Nanobody design against the EthD domain-containing protein of Neoarthrinium moseri

The target was the EthD domain-containing protein from Neoarthrinium moseri, with the sequence: MAATLCVAYPPGSDIDLDYYLEKHIPWSLELWEGDGSDGRKGSIIDWKVYTAAATSGDEDDNNGPSYELLFTCTWASREAMEAAQSAVTPKQHKEAWEDVANYSKKSPVVWIMEQKASS

The starting nanobody, numbered sequentially along its chain, was: QVQLVETGGGLVQAGGSLRLSCATSGFIFNNNFLGWYRQAPGKERELVASINGRGDTDYADSVKGRFTISRDNAKNTISLEMNSLKPDDTAVYYCNILLWFGFTLGNWGQGTQVTVSS

All structures and binding effects described here were predicted by computation, and none was measured in a laboratory.

With N31I in place, predicted binding fell. The binder's N31, in CDR1, had rested against target helix residues E82 and A83. The isoleucine mutant could not be placed reliably on the target, so its contacts offered no explanation, and the starting design remained the running best.

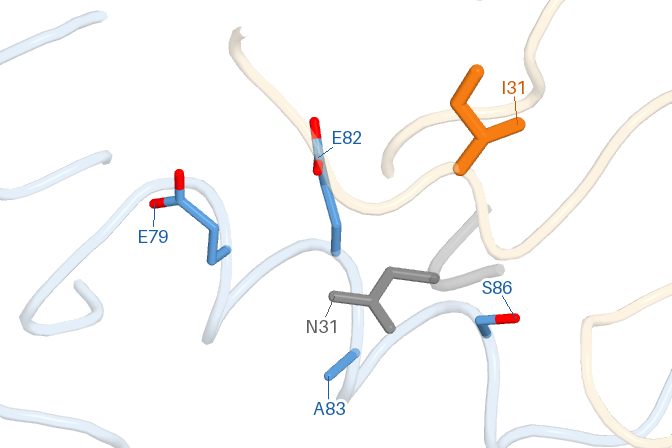
N31I on the earlier pose near target E82 and A83, with the old side chain gray, the new one orange and target residues blue. The close-ups each come from a single predicted structure, whose polar contacts are dashed; a bond that most other predictions lack is treated as absent in the text.

D56W+F103W was predicted to destabilize the complex severely and was dropped. D56 in CDR2 had lain against target T89 and P90, and F103 in CDR3 against target P108, V109 and V110. No dependable model of the complex emerged. Tryptophan may have been too bulky at either site, but the two effects could not be separated.

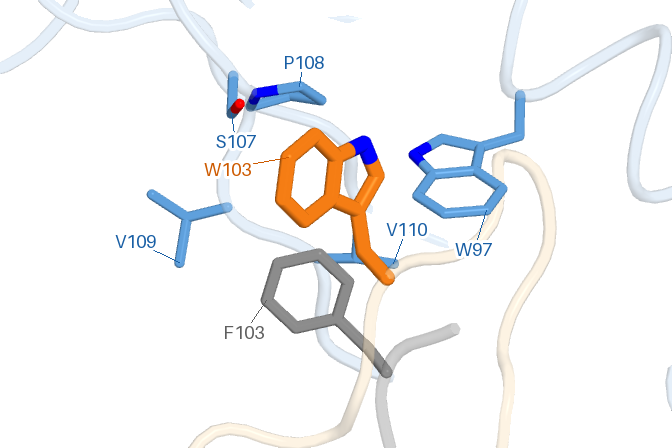
F103W beside target W97, P108, V109 and V110.

For N31H+G53Q+F103Y+L105I, the computed change in binding was a large decrease, and the running best stood. G53 in CDR2 had made a backbone hydrogen bond to target S86, while L105 in CDR3 only grazed target R78. The mutant's position on the target was uncertain. A glutamine could have crowded the close approach at 53, though the changes at N31 and F103 also involved interface residues.

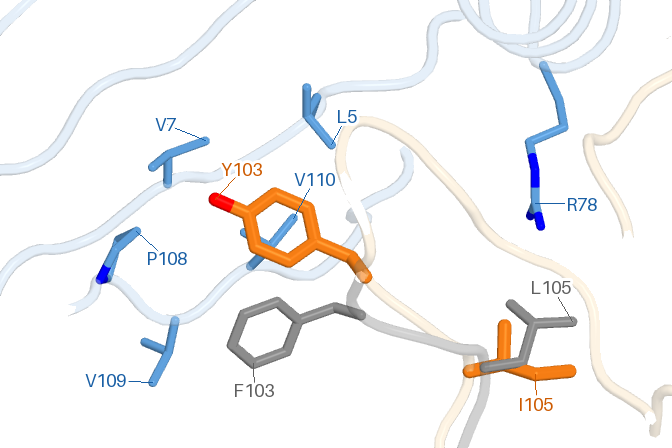
F103Y and L105I on the earlier pose, with target R78, P108, V109 and V110.

Predicted binding after N31D+F101L was better than that of the running best, and both mutations were carried forward. F101 in CDR3 had reached into a largely hydrophobic pocket formed by target V7, H24, A96, W97, V100, P108 and V110. The smaller leucine touched only A96 and V100 but kept the backbone hydrogen bond to target H93, and the binder's G102 gained one to H93 as well. D31 made no lasting contact. Leucine may have let the loop settle better against H93, although neither mutation was tested alone.

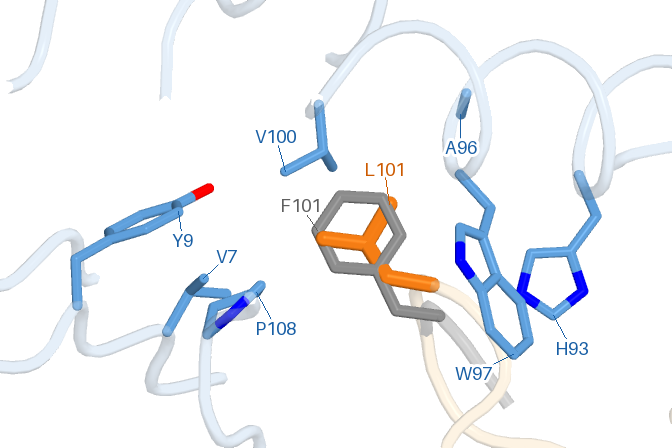
F101L among target V7, H93, A96, W97, V100 and P108.

L99I left the binder likely on par with the running best in the model, and it was not adopted. In the running best, L99 in CDR3 formed a backbone hydrogen bond to target H93. Isoleucine lost that bond but lay against target strand residues V110 and I112, and the binder's L101 also reached V110. The added hydrophobic contact plausibly offset the loss.

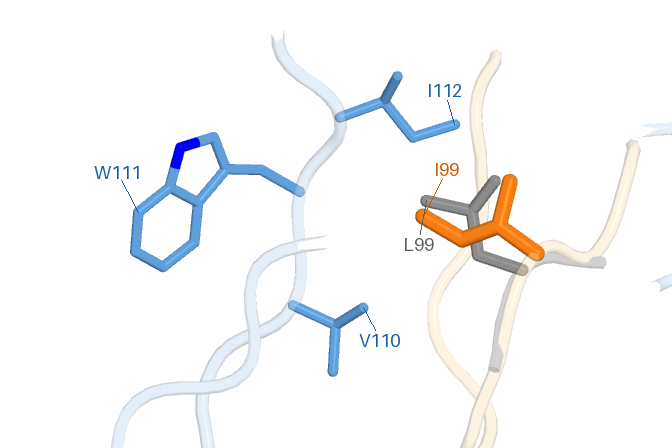
L99I next to target V110, W111 and I112.

The F29L+D56I mutant was predicted to bind far more weakly than the running best and was discarded. F29 in CDR1 had made no consistent target contact, and D56 had touched target P90. With no trustworthy structure for the mutant, the cause stayed open: leucine might have changed the shape of CDR1, or isoleucine might have suited the CDR2 turn poorly.

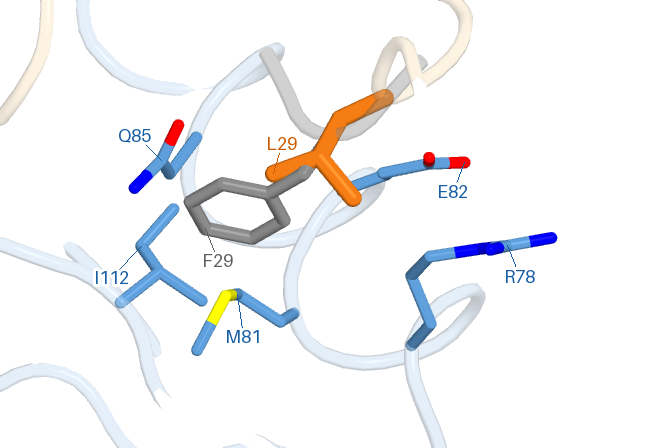
F29L with target R78, M81, E82, Q85 and I112.

With N52S in place, computed binding fell sharply, so the asparagine stayed. N52 in CDR2 had hydrogen-bonded to the backbone of target S86 and V88 and leaned on P90, where one target helix gives way to the next. The mutant had no well-defined binding position. Serine is also polar, but it is shorter and probably could not bridge the same backbone groups as the asparagine amide.

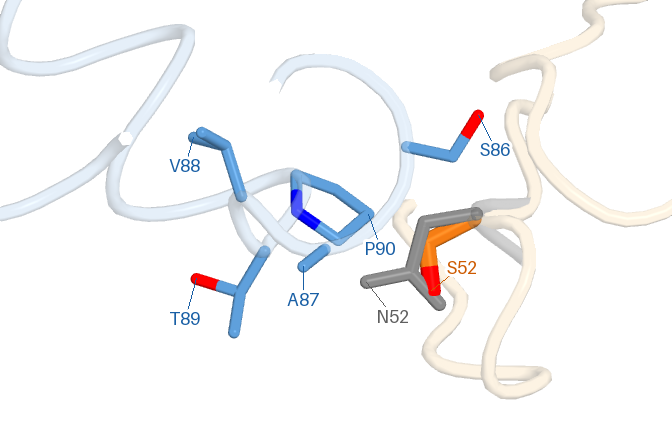
N52S on the earlier pose, beside target S86, V88 and P90.

L99M+L101R+G102S+F103L was predicted to destabilize the complex greatly and was not kept. The binder's L99, L101 and G102 had all made backbone hydrogen bonds to target H93, with L101 against target A96 and V100 and F103 against the stretch from P108 to V110. The rewritten CDR3 could not be positioned with confidence. A charged arginine in the hydrophobic pocket was a plausible cause, but it was not isolated.

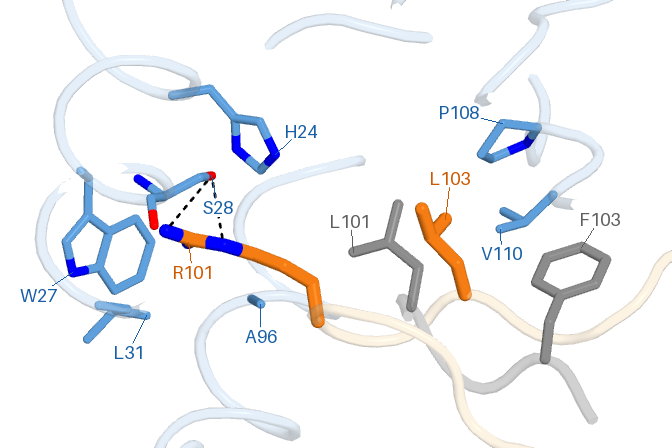
L101R and F103L with target H24, W27, A96, P108 and V110.

F103E brought essentially no change in predicted binding, and the running best kept its phenylalanine. The ring had covered target P108, V109 and V110, whereas glutamate touched only V110. That a charged residue could stand in suggested a partly exposed site where an aromatic ring was not essential.

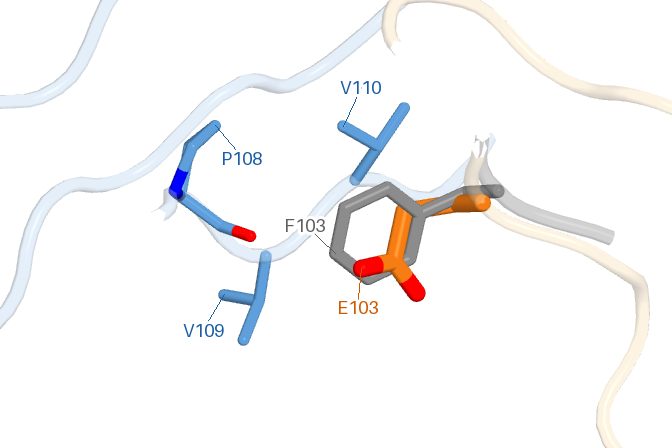
F103E beside target P108, V109 and V110.

Modelled binding after L99T was far worse than that of the running best, which was retained. L99 had hydrogen-bonded through its backbone to target H93, and the threonine mutant gave no reliable complex. Since the similarly branched isoleucine had been tolerated, the likelier problem was threonine's smaller, more polar side chain near target V110 and I112.

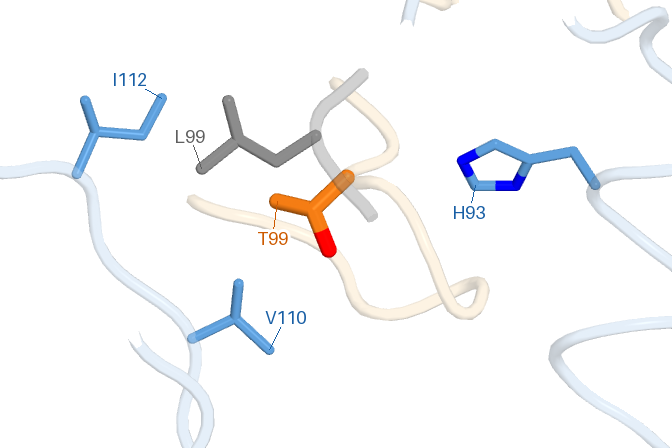
L99T with target H93, V110 and I112.

N30Q+D58S gave a binder predicted to be much looser than the running best, and it was set aside. N30 in CDR1 had only brushed target S86, while D58 in CDR2 had rested on target P90. The mutant's placement was unresolved, and these modest contacts did not account for so large a loss.

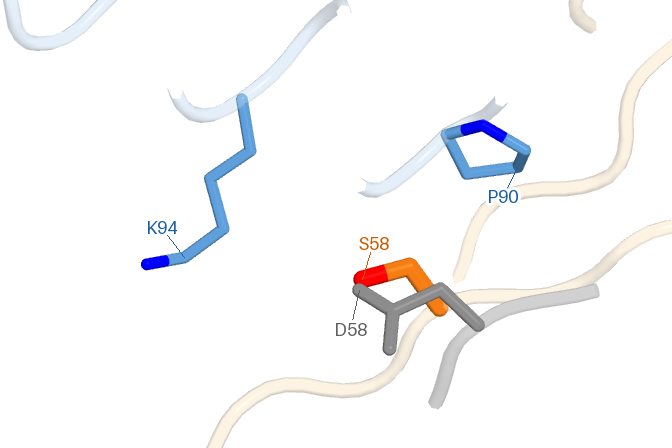
D58S near target P90 and K94.

The N30Y mutant was predicted to bind more strongly than the running best and replaced it. The tyrosine itself made no stable contact, giving up the asparagine's light touch on target S86. Elsewhere, the binder's F29 gained contact with target R78, R54 with S86 and L99 with V110, while F103 lost target P108. The benefit therefore appeared indirect, perhaps arising from a shift in how the loops sat on the target.

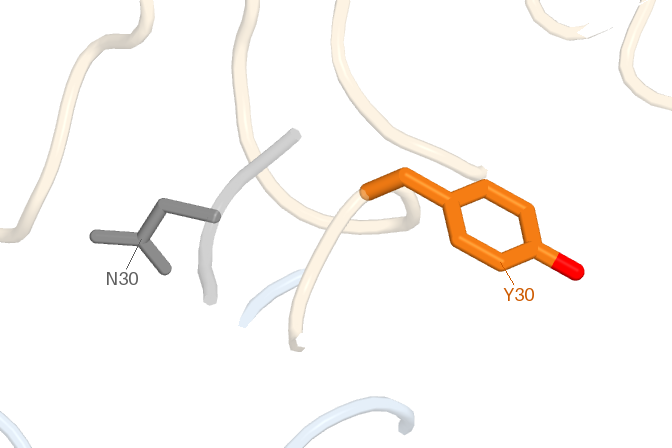
N30Y, with the old binder laid onto the new pose and no target residue near enough to be drawn.

With D31T+N32D+F33R+L101A in place, predicted binding dropped steeply, and the running best was unchanged. In CDR1, D31 had been free of lasting contacts, N32 had skimmed target Q85 and S86, and F33 had covered target T89, P90 and H93. L101 had met target A96, V100 and P108. No convincing complex was obtained. Arginine at 33 and alanine at 101 would each be expected to give up hydrophobic contact, but neither could be singled out.

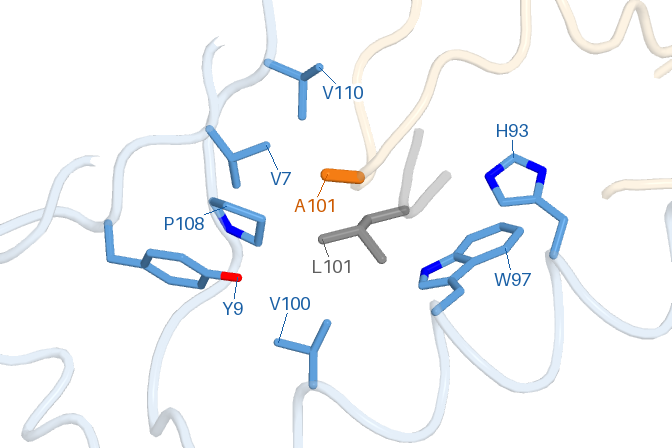
L101A on the earlier pose, among target V7, H93, W97, V100 and P108.

I28Y+W100M+G102Y+F103W was computed to destabilize the complex heavily and was rejected. The binder's W100 in CDR3 had nestled among target L5, W32, V88, H93 and A96, and G102 had made its backbone hydrogen bond to H93. I28 in CDR1 had been in marginal contact with target R78 and E82, and F103 had touched V109 and V110. The mutant's binding position was undetermined. Methionine may have underfilled the tryptophan's pocket, or the added bulk at 102 and 103 may have displaced the loop.

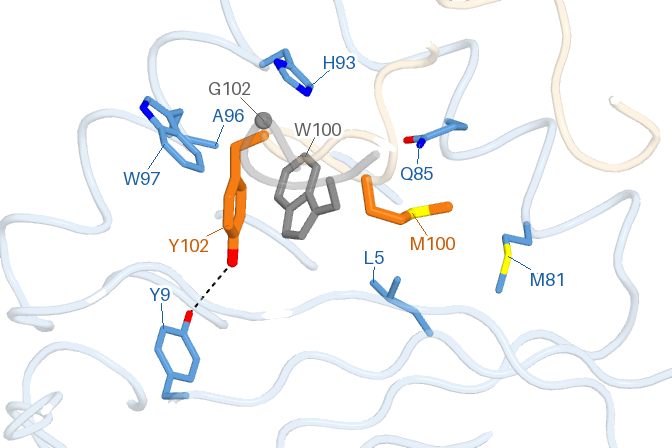
W100M and G102Y with target L5, Y9, H93, A96 and W97.

For F103L, the predicted change in binding was a decrease, so it was not carried forward. Leucine touched target V109 and V110 just as phenylalanine had. The losses lay elsewhere: the binder's F29 parted from target M81, L99 from V110 and L101 from P108. Given that glutamate had been tolerated on an earlier background, a shift in neighbouring residues seemed more likely than a need for the ring itself.

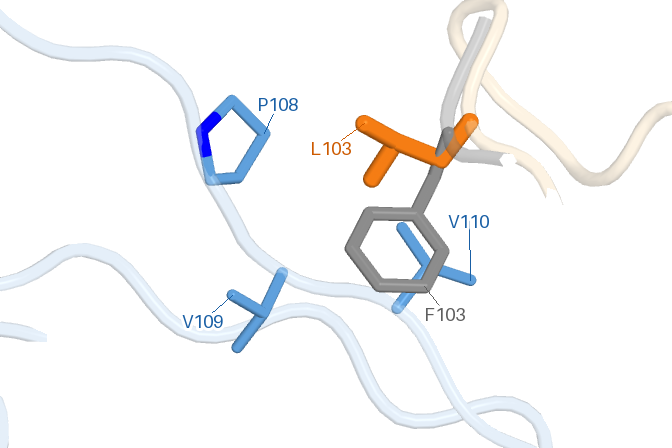
F103L beside target P108, V109 and V110.

Predicted binding after D31I+N32R+F33L+F103A was better than that of the running best, and the mutant took its place. R32 reached target E82, a suitable partner for a positive side chain, although no salt bridge was seen. L33 kept contact with target P90 and H93 but not T89, and A103 touched only V110. The binder's L101 gained a backbone hydrogen bond to target W97, while F29 lost target M81, E82 and I112. No single mutation could be credited. I31 made no persistent contact, and its presence here suggested that the earlier loss with N31I depended on the surrounding sequence.

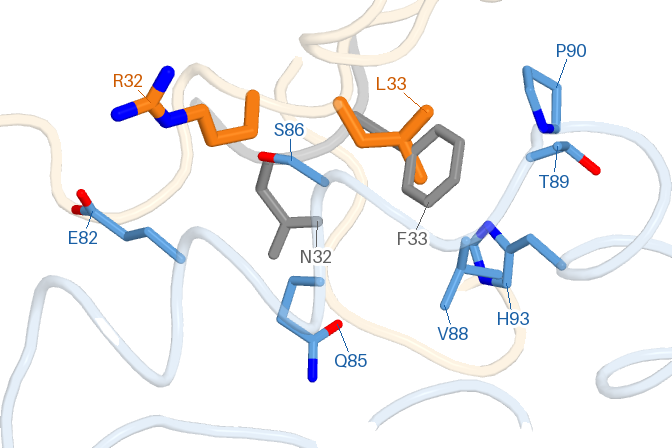
F33L and N32R with target E82, Q85, S86, P90 and H93.

R32H+G53P+D56N+G102D produced a binder predicted to be far looser than the running best, and it was not adopted. H32 touched target Q85 instead of E82, P53 pressed on S86 where glycine had made light contact, and N56 only grazed T89 and P90. D102 lost the glycine's backbone hydrogen bond to target H93 and barely reached W97. The binder's L101 also lost its bond to W97, although L99 formed one to H93. A disturbed CDR3 backbone may have contributed, alongside the changes in the other loops.

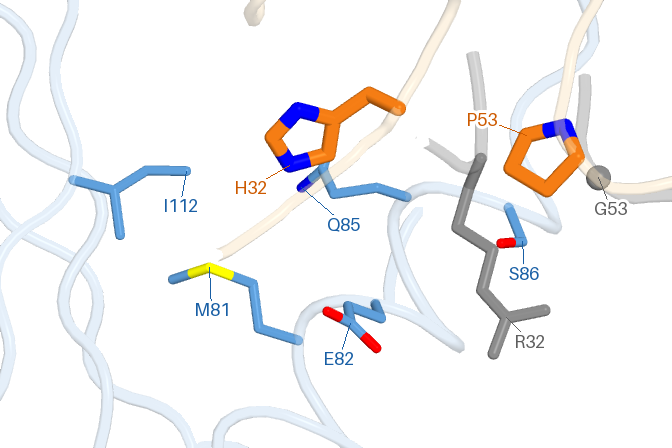
R32H and G53P with target E82, Q85 and S86.

The best design overall differed from the start by N30Y+N31I+N32R+F33L+F101L+F103A. It was predicted to bind far better than the starting nanobody, with moderate confidence in the modelled interface. Its sequence was: QVQLVETGGGLVQAGGSLRLSCATSGFIFYIRLLGWYRQAPGKERELVASINGRGDTDYADSVKGRFTISRDNAKNTISLEMNSLKPDDTAVYYCNILLWLGATLGNWGQGTQVTVSS

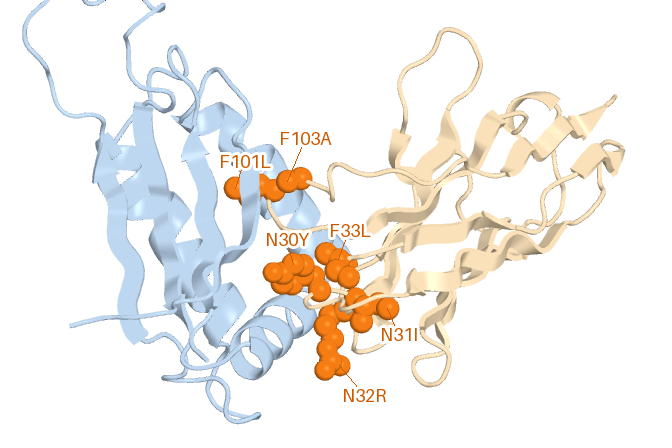
The whole final complex, with the target pale blue, the binder pale orange and side chains that differ from the start as orange spheres.

Taken together, the predictions favored a hydrophobic CDR3 with its backbone held against the target's H93 helix. The binder's W100 sat among target L5, W32, V88, H93 and A96, and L101 met A96, V100 and P108. Backbone hydrogen bonds ran from L101 to target H93 and W97, and from G102 to H93. Position 99 suited leucine or isoleucine near target V110, while 103 could be as small as alanine in the final background.

In CDR2, the predictions favored asparagine at 52 for bonding to the backbone of target S86 and V88. Target P90 was surrounded by the binder's L33, N52, D56 and D58. R54 kept a salt bridge to target D38 despite the nearby like charge of R40, but it was never varied. In CDR1, the best design placed R32 against target E82, and Y30 seemed to help indirectly.

The clearest changes to avoid were N52S, L99T and, less severely, F103L, each predicted to weaken binding on its own, as was N31I on the starting sequence. Replacing G53, D56, D58, W100 or G102, putting arginine or alanine at 101, or enlarging 103 also accompanied large predicted losses, but only in combination with other mutations, so those cautions were less certain.